# Editing a minibinder against a Curtobacterium ANTAR domain protein

The target is an ANTAR domain-containing protein from an unclassified Curtobacterium, and the sequence used here may be just one domain of it.

Target sequence: MSALTPSTQLALRALACQLVISVAKGKEGQDEAQVLMNAVLLGEGPDALAQLAVEAADIARSAFDRHLDRDIWVGALRDEMARCELAGDLEEFDGRL

Starting minibinder, 83 residues: NEEELREEFIEVFEAVASLVVQKIQKARSEGGGVSDEVIDELLELVSEIAEELKDRFPPEDVDFLKRSAKLFISLAKRRRKKS

Folding the sequences together gives this model.
Amino acid sequence: MSALTPSTQLALRALACQLVISVAKGKEGQDEAQVLMNAVLLGEGPDALAQLAVEAADIARSAFDRHLDRDIWVGALRDEMARCELAGDLEEFDGRL
Amino acid sequence: NEEELREEFIEVFEAVASLVVQKIQKARSEGGGVSDEVIDELLELVSEIAEELKDRFPPEDVDFLKRSAKLFISLAKRRRKKS
């Protein structure tokens, strides 16, 4: 797969905006987001899908930086990671005999 | 009801996305690539489909579908091989 041009990255960023708008609708929007991601994967390949994810993450970073100091929102994300890990461990433990 | 209409919209959106992807893949495989003529045909097709959907679905959903399809076509245009 060839490297992505700046023009392609901009097109993927525009699609990432649509992706973020879809997920902002909550669970109702997850199906829309899946349609967008599948179209990018099937039509443009895994490198384009990977860049779509990078663009969406950068949109989130930009929004966080606009409103919070970086150390604060990075800390909040690390707290969320810890909560996800604990919840996953509890689900696996609850399922064991 | 609103939940059934929403589910129907998602099915239509998936079908339109698949159609656009298939036409782009076919154009790439047939040696001519994603020419300006293919792009124009796809944009016209999306516009015609969006007009038909306006009678069935809320305008904000049809607009979202139309914008998404046009953005995907633009992405395909920027990744085409140029002579």
């Amino acid at each position: 797969m060839s490297a992505l041009t700046p023009s392609t990255q901009l097109a993927l960023r525009a699609l990432a905006c649509q992706l973020v708008i879809s997920v902002a609708k909550g669970k109702e929007g997850q199906d829309e987001a899946q349609v967008l991601m599948n179209a990018v994967l099937l039509g443009e390949g895994p490198d384009a899908l990977a860049q779509l994810a990078v663009e969406a993450a950068d949109i989130a970073r930009s929004a966080f930086d606009r409103h919070l100091d970086r150390d604060i929102w990075v800390g909040a994300l690390r707290d969320e990671m810890a909560r996800c890990e604990l919840a996953g461990d509890l689900e696996e433990f609850d399922g064991r005999l | 009801n609103e939940e059934e209409l929403r589910e129907e919209f998602i099915e239509v959106f998936e079908a339109v996305a698949s159609l656009v992807v298939q036409k782009i893949q076919k154009a790439r495989s047939e040696g001519g690539g994603v020419s300006d003529e293919v792009i124009d045909e796809l944009l016209e097709l999306v516009s015609e489909i969006a007009e038909e959907l306006k009678d069935r679905f809320p305008p904000e959903d049809v607009d979202f579908l139309k914008r998404s399809a046009k953005l995907f076509i633009s992405l395909a245009k920027r990744r085409r091989k140029k002579s």

The site is mostly helical. It includes the target's nonpolar Ala11, Leu12, Leu15, Val35, Ala39 and Val40, along with acidic Glu28, Asp31, Glu32 and Glu44. The binder faces it with helices 1 and 3.

All structures and binding effects here are computed, and confirming them would take experiments. Each design is made from the best one so far, called the parent, and compared with it. Edited residues always belong to the binder.

## Design 1: Phe64Trp and Phe72Thr

On helix 3, Phe64 rests against the target's Gln18 and Glu32, while Phe72 covers its Ala39, Val40 and Glu44. What happens when one ring grows and the other is removed?

Result: The design ranks lower than the parent and yields no reliable pose. Threonine may leave a nonpolar patch uncovered, or tryptophan may fit poorly, but the pair cannot be separated here.

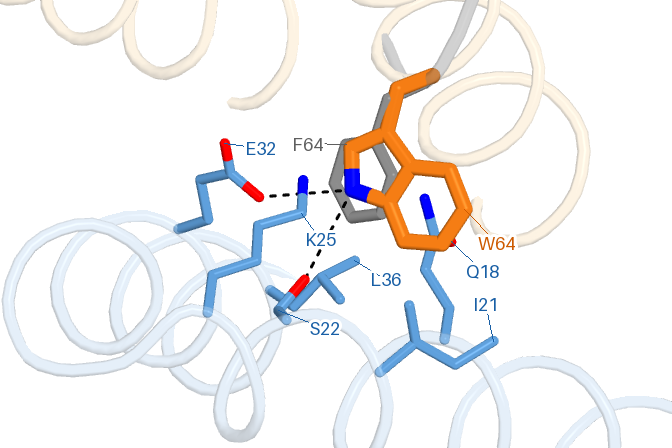
Phe64Trp near the target's Gln18 and Glu32, with the old side chain in gray, the new one in orange and target residues in blue. Each close-up shows one of several predicted models, with close polar atoms joined by dashes; the description keeps to bonds found in a majority of the models.

## Design 2: Glu14Asn

Glu14, on helix 1, only grazes the target's Val35. How does a shorter, neutral side chain fare?

Result: The edit is predicted to diminish binding, and the binder cannot be placed with confidence. So faint a contact does not explain this, though asparagine's poorer tendency to form helices could contribute.

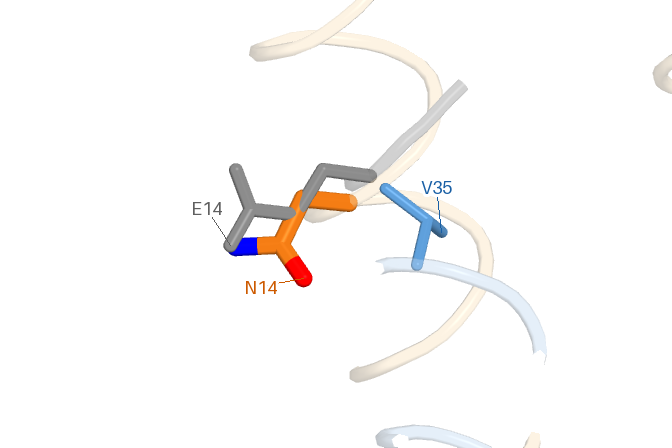
Glu14Asn beside the target's Val35.

## Design 3: Arg79Ile

Arg79, on helix 3, lies against the target's Thr8 and Glu44, hydrogen-bonds to the Glu44 backbone and forms salt bridges with Glu44 and Asp47. What does a branched hydrocarbon do here?

Result: The design underperforms in silico, with no dependable pose. Isoleucine offers neither a positive charge nor a side-chain hydrogen bond, which probably matters beside these acidic residues.

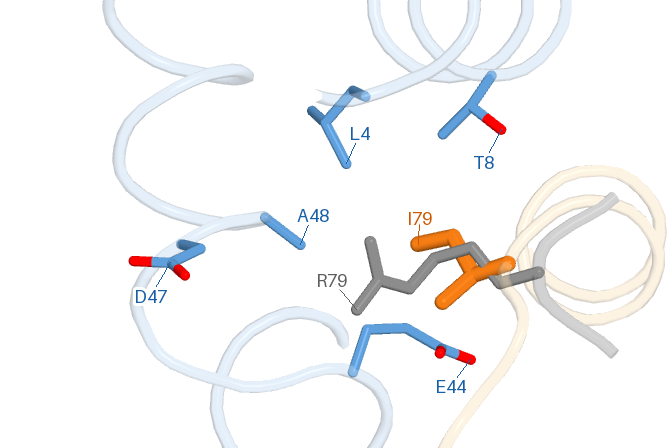
Arg79Ile with the target's Thr8, Glu44 and Asp47.

## Design 4: Leu75Gln

Leu75, on helix 3, nestles among the target's Ala11, Leu12, Leu15 and Glu44. What is the effect of a polar side chain of similar size?

Result: The edit is predicted to be severely damaging, and no trustworthy pose emerges. This mostly nonpolar surface probably gives glutamine's amide too few partners to replace the water it would shed.

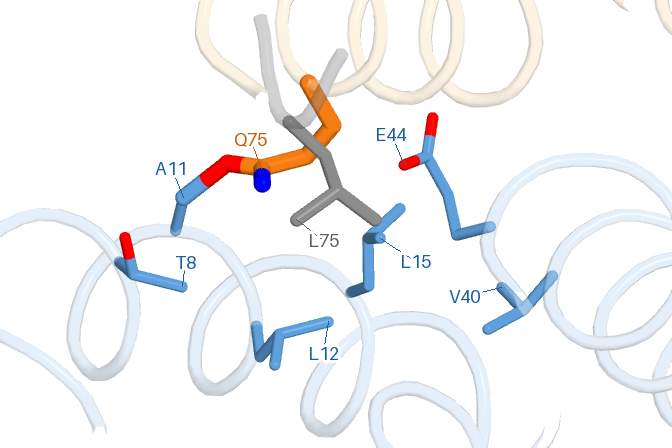
Leu75Gln among the target's Ala11, Leu12, Leu15 and Glu44.

## Design 5: Arg78Ala

Arg78, on helix 3, touches the target's Ser7 and hydrogen-bonds to that residue's backbone, while its own backbone bonds to Thr8. What follows from trimming it to a methyl group?

Result: The design ranks higher and becomes the parent. Ala78 loses the bond to Ser7 but keeps the one to Thr8 and fits against both residues. The binder's Leu75 now reaches the target's Val40, although Arg79 gives up its salt bridge to Asp47. A compact, helix-favoring residue may let the helices settle together more comfortably.

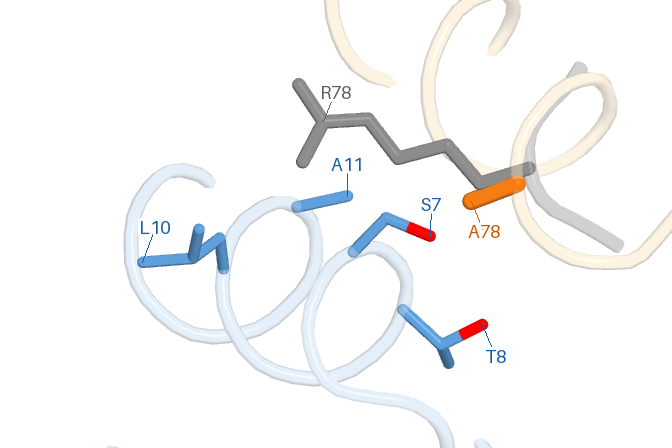
Arg78Ala beside the target's Ser7 and Thr8.

## Design 6: Arg79Phe

In the new parent, Arg79 still touches the target's Thr8 and holds Glu44 through packing, a salt bridge and a hydrogen bond to its backbone. How does an aromatic ring compare?

Result: This design is expected to be a weaker binder. Phe79 spreads across the target's Leu4, Thr8, Glu44 and Ala48 but makes none of the polar bonds. As with isoleucine, nonpolar surface seems a poor exchange for pairing with Glu44.

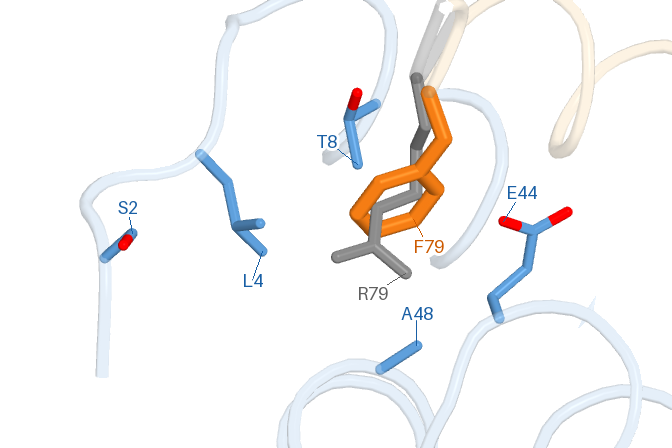
Arg79Phe with the target's Leu4, Thr8, Glu44 and Ala48.

## Design 7: Ala76Tyr

Ala76, on helix 3, just brushes the target's Glu44. What does a much larger side chain do?

Result: The design ranks far lower, and its position on the target is uncertain. There may be no room for tyrosine between the target and the binder's own helices.

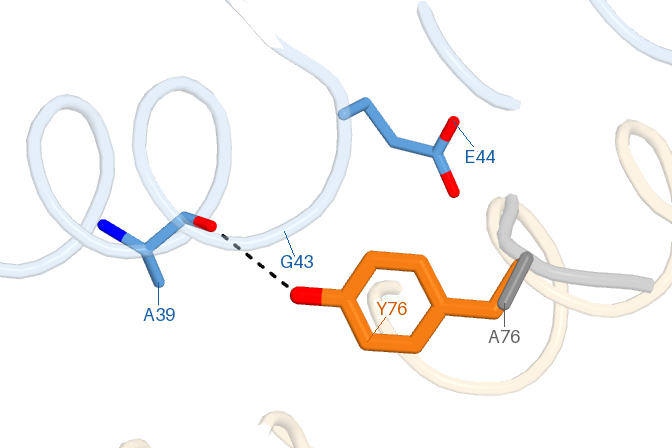
Ala76Tyr near the target's Ala39, Gly43 and Glu44.

## Design 8: Ala17Met

Ala17, on helix 1, makes only glancing contact with the target's Val35 and Ala39. What changes with a longer, flexible side chain?

Result: The edit is predicted to boost binding and is carried forward. Met17 settles onto Val35 and Ala39, and the backbone of the binder's Phe64 gains a hydrogen bond to the target's Gln18. Methionine probably fills a nonpolar gap that alanine leaves open.

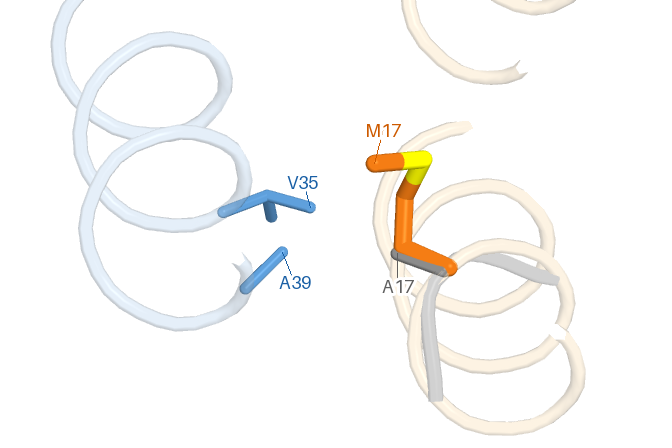
Ala17Met beside the target's Val35 and Ala39.

## Design 9: Arg6Met and Leu75Ala

Arg6, on helix 1, packs and forms salt bridges with the target's Glu28 and Glu32, bonds to the Glu28 backbone and sits near the like-charged Lys25. Leu75 contacts the target's Ala11, Leu12, Leu15 and Glu44. How does the binder respond to losing the charge and shortening the leucine?

Result: It underperforms badly in silico and has no convincing pose. Design 4 makes the loss of leucine a likely cause, since alanine could leave a cavity, but neither edit is tested alone.

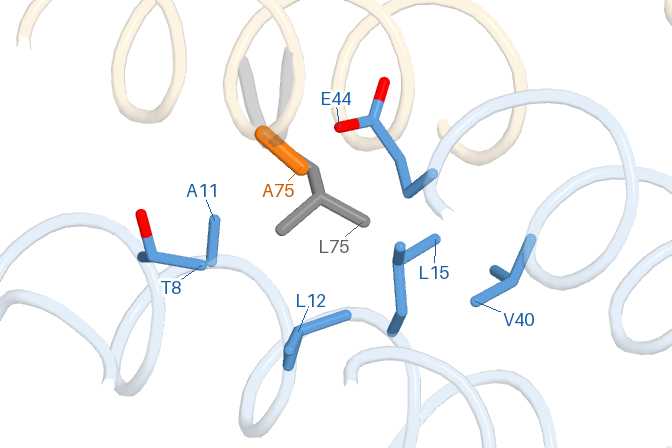
Leu75Ala among the target's Ala11, Leu12, Leu15 and Glu44.

## Design 10: Glu14Asn and Phe64Trp

Glu14 now rests on the target's Val35. Phe64 contacts the target's Gln18, Glu32 and Leu36, with a backbone hydrogen bond to Gln18. What do asparagine and tryptophan do together?

Result: The pair is predicted to be damaging. Asn14 stays on Val35. Trp64 touches Gln18, Ile21, Ser22 and Glu32 and hydrogen-bonds to Glu32, but loses Leu36 and the bond to Gln18. The binder's Arg6 no longer sits close to the target's Lys25. Glu14Asn already ranks lower alone on an earlier parent, so tryptophan's share is unclear.

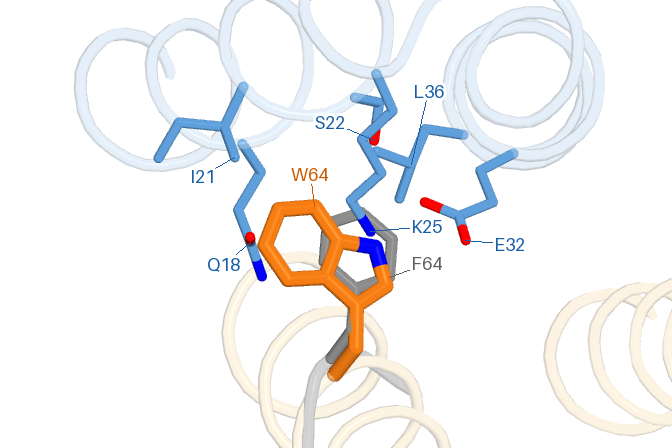
Phe64Trp with the target's Gln18, Ile21, Ser22, Glu32 and Leu36.

## Design 11: Arg6Gly

Arg6 pairs with the target's Glu28 and Glu32 and lies close to its Lys25. What happens with no side chain at all?

Result: The edit is predicted to be tolerated, ranking about level with the parent, which is kept. Gly6 has no lasting target contact, and the binder's Phe64 loses its bond to Gln18. Arginine's salt bridges may be worth little overall, perhaps because water competes for them and Lys25 repels the charge.

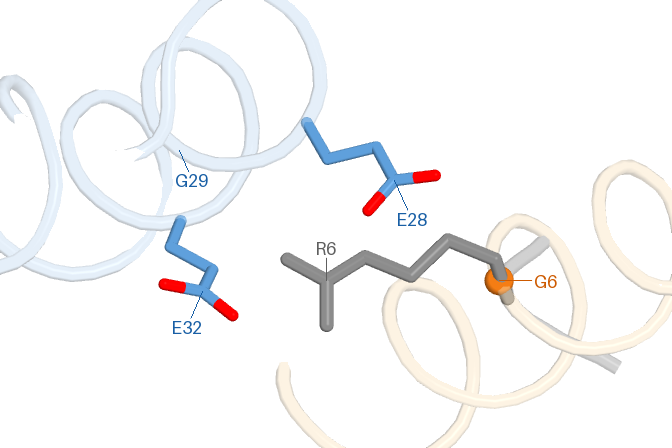
Arg6Gly near the target's Glu28, Gly29 and Glu32.

## Design 12: Ile10Tyr

Ile10, on helix 1, leans on the target's Asp31 and Glu32. How does a large ring with a hydroxyl fare in its place?

Result: The design is expected to be a much weaker binder. Tyr10 contacts Asp31 and Val35 but leaves Glu32. The binder's Arg6 loses its packing with Glu32 and its bond to the Glu28 backbone, and Phe64 loses its bond to Gln18. These scattered losses suggest that the ring disturbs how this end of the binder sits.

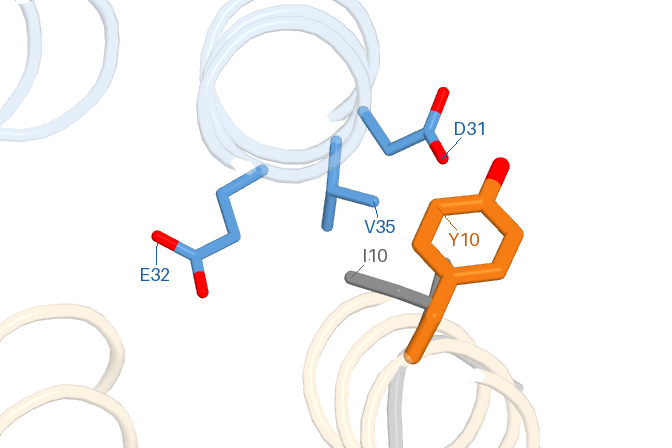
Ile10Tyr with the target's Asp31, Glu32 and Val35.

## Design 13: Arg6Lys

Arg6 reaches the target's Glu28 and Glu32 with its guanidinium group. What if an amine carries the positive charge instead?

Result: Predicted binding is essentially unchanged, and the parent stays. Lys6 merely touches Glu28, with no salt bridges. Together with the glycine result, this suggests that position 6 contributes little.

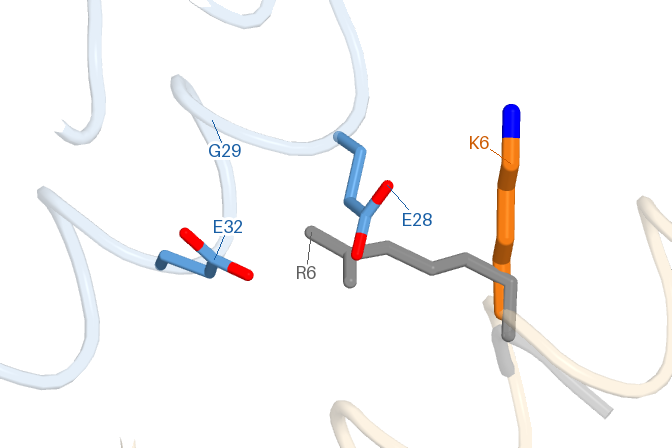
Arg6Lys near the target's Glu28 and Glu32.

## Design 14: Ser68Thr and Lys82Asp

Ser68, on helix 3, hydrogen-bonds to the target's Gln18. Lys82, in the loop at the binder's end, has no persistent target contact. What comes of adding a methyl group to one and reversing the other's charge?

Result: The design outperforms the parent in silico, and both edits are carried forward. Thr68 trades the Gln18 bond for packing against the target's Leu36. Asp82 lies against the target's Leu4 and Thr8 and hydrogen-bonds to Thr5, its backbone and Thr8. Meanwhile, the binder's Phe13 loses contact with Leu36, Phe64 loses its bond to Gln18, and Arg79 stops packing against Glu44.

Aspartate may anchor the tail by accepting hydrogen bonds near the start of a target helix, and threonine may improve nonpolar packing. The gain can be credited only to the pair.

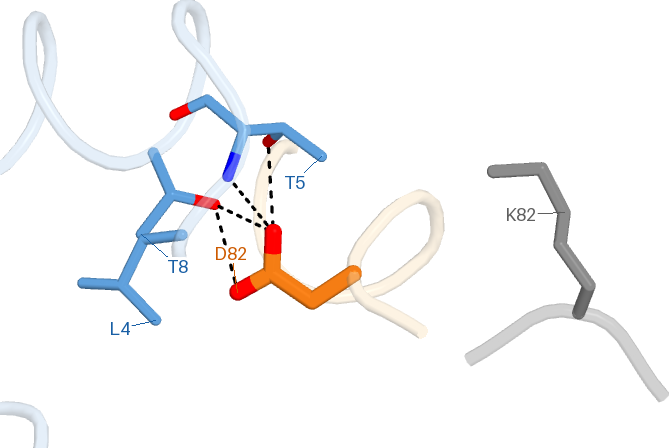
Lys82Asp beside the target's Leu4, Thr5 and Thr8, with the old binder laid onto the new pose.

## Design 15: Arg28Tyr

Arg28, on helix 1, hydrogen-bonds to the backbone of the target's Gly43 and forms a salt bridge with Glu44. What does a neutral aromatic residue do here?

Result: The edit is predicted to diminish binding sharply. Tyr28 finds no stable contact, and the binder's Asp82 loses its hydrogen bonds to the target's Thr5 and Thr8, although Leu75 picks up Val40. Arginine's reach and charge probably help hold this whole end of the interface in place.

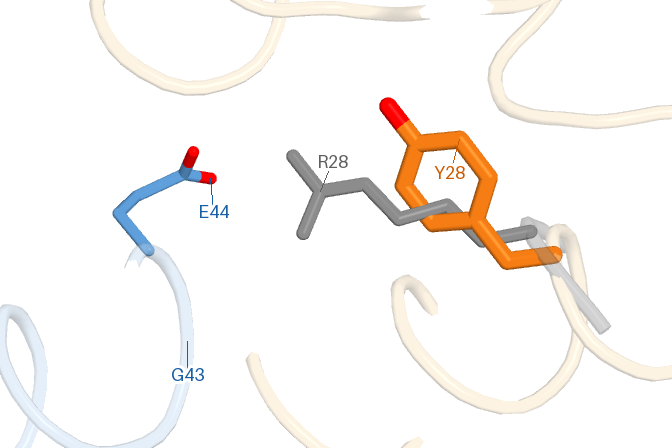
Arg28Tyr near the target's Gly43 and Glu44.

## Design 16: Ala78Gly

Ala78 fits against the target's Ser7 and Thr8, with a backbone hydrogen bond to Thr8. What is the effect of removing its methyl group?

Result: The design ranks lower. Gly78 keeps the hydrogen bond but loses the packing. The binder's Leu75 gains the target's Val40, and Arg79 gains packing with Glu44 and a backbone bond to Thr8, yet these do not compensate. Alanine seems to offer a snug fit and a steadier helix than glycine allows.

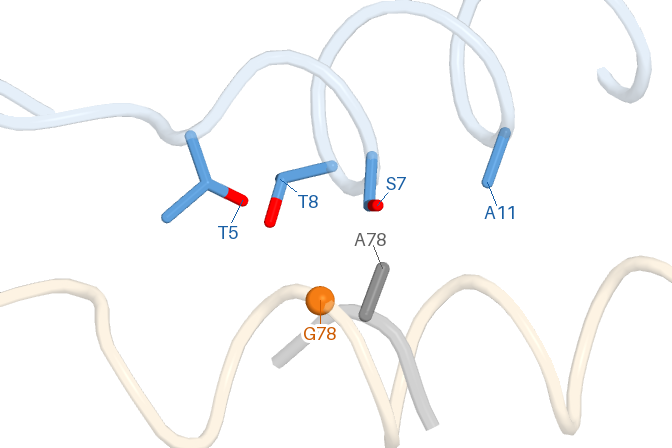
Ala78Gly beside the target's Ser7 and Thr8.

## Design 17: Glu14Phe

Glu14 sits against the target's nonpolar Val35. How does a hydrophobic ring compare?

Result: The edit is predicted to be damaging. Phe14 touches the same Val35, and the binder's Arg79 regains its packing with the target's Glu44, so the contacts do not explain the drop. Like asparagine, phenylalanine removes a charged, helix-friendly residue that may support the binder's own fold.

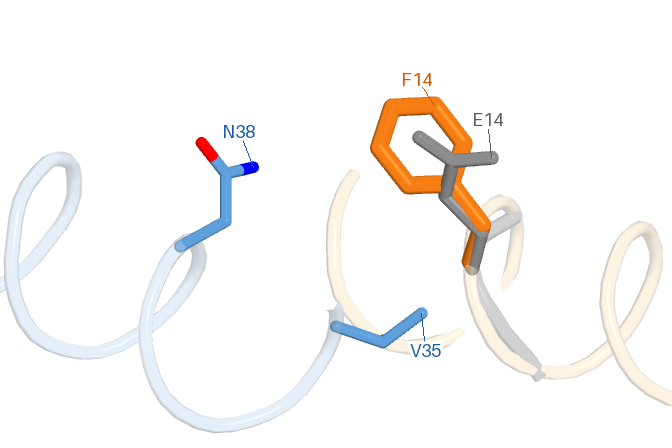
Glu14Phe near the target's Val35 and Asn38.

## Design 18: Ser18Met and Phe64Trp

The binder's Ser18, on helix 1, has no regular target contact, while Phe64 rests on the target's Gln18 and Glu32. What happens when both grow?

Result: The design underperforms in silico, so the parent stays. Met18 reaches the target's Ala39 and Leu42, but Trp64 keeps only Glu32. The binder's Arg6 loses its bond to the Glu28 backbone, and its Asp61 no longer sits near the like-charged Glu32. Tryptophan may fit poorly, as every design containing it at this position ranks lower, but it is never tested alone.

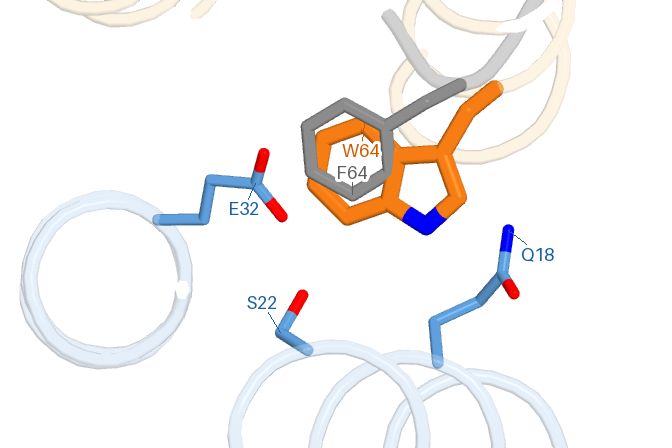
Phe64Trp with the target's Gln18, Ser22 and Glu32.

## The best design

Design 14 is the best overall, carrying Ala17Met, Ser68Thr, Arg78Ala and Lys82Asp. It ranks far higher than the starting design, and its interface is predicted with confidence.

Its sequence: NEEELREEFIEVFEAVMSLVVQKIQKARSEGGGVSDEVIDELLELVSEIAEELKDRFPPEDVDFLKRTAKLFISLAKARRKDS

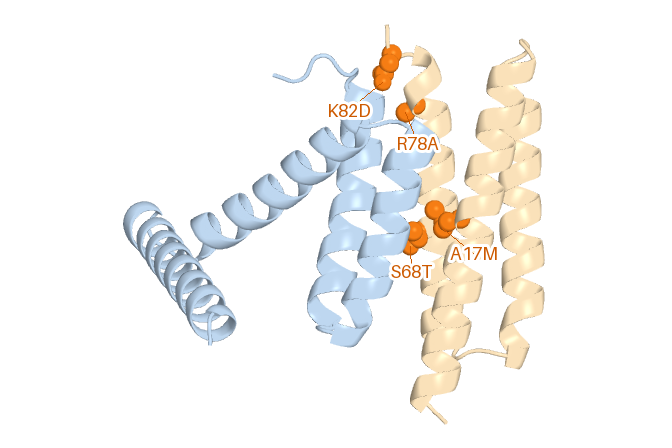
The whole final complex, with the target in pale blue, the binder in pale orange and side chains that differ from the start as orange spheres.

## What this target wants from a binder

The predictions favor a nonpolar center with closely fitted side chains. The binder's Leu75 sits against the target's Ala11, Leu12 and Leu15, Met17 covers Val35 and Ala39, and Ala78 fits against Ser7 and Thr8. The binder's Phe13, Val21, Phe64, Leu71 and Phe72 extend this surface, though none is edited alone.

Around the target's Glu44, the predictions favor arginine at binder positions 28 and 79, supplying both charge and hydrogen bonds to the target's backbone. Thr68 and Asp82 are favored as a pair, one meeting the target's Leu36 and the other its Thr5 and Thr8. Position 6 is permissive despite its salt bridges, accepting glycine or lysine, while position 14 prefers glutamate for reasons the contacts do not reveal.

The predictions argue against glutamine at position 75, glycine at 78, tyrosine at 10 or 76, and swapping Arg28 or Arg79 for an uncharged, bulky residue. Tryptophan at 64 is suspect too. Added bulk looks most promising where a flexible side chain can fill a nonpolar gap.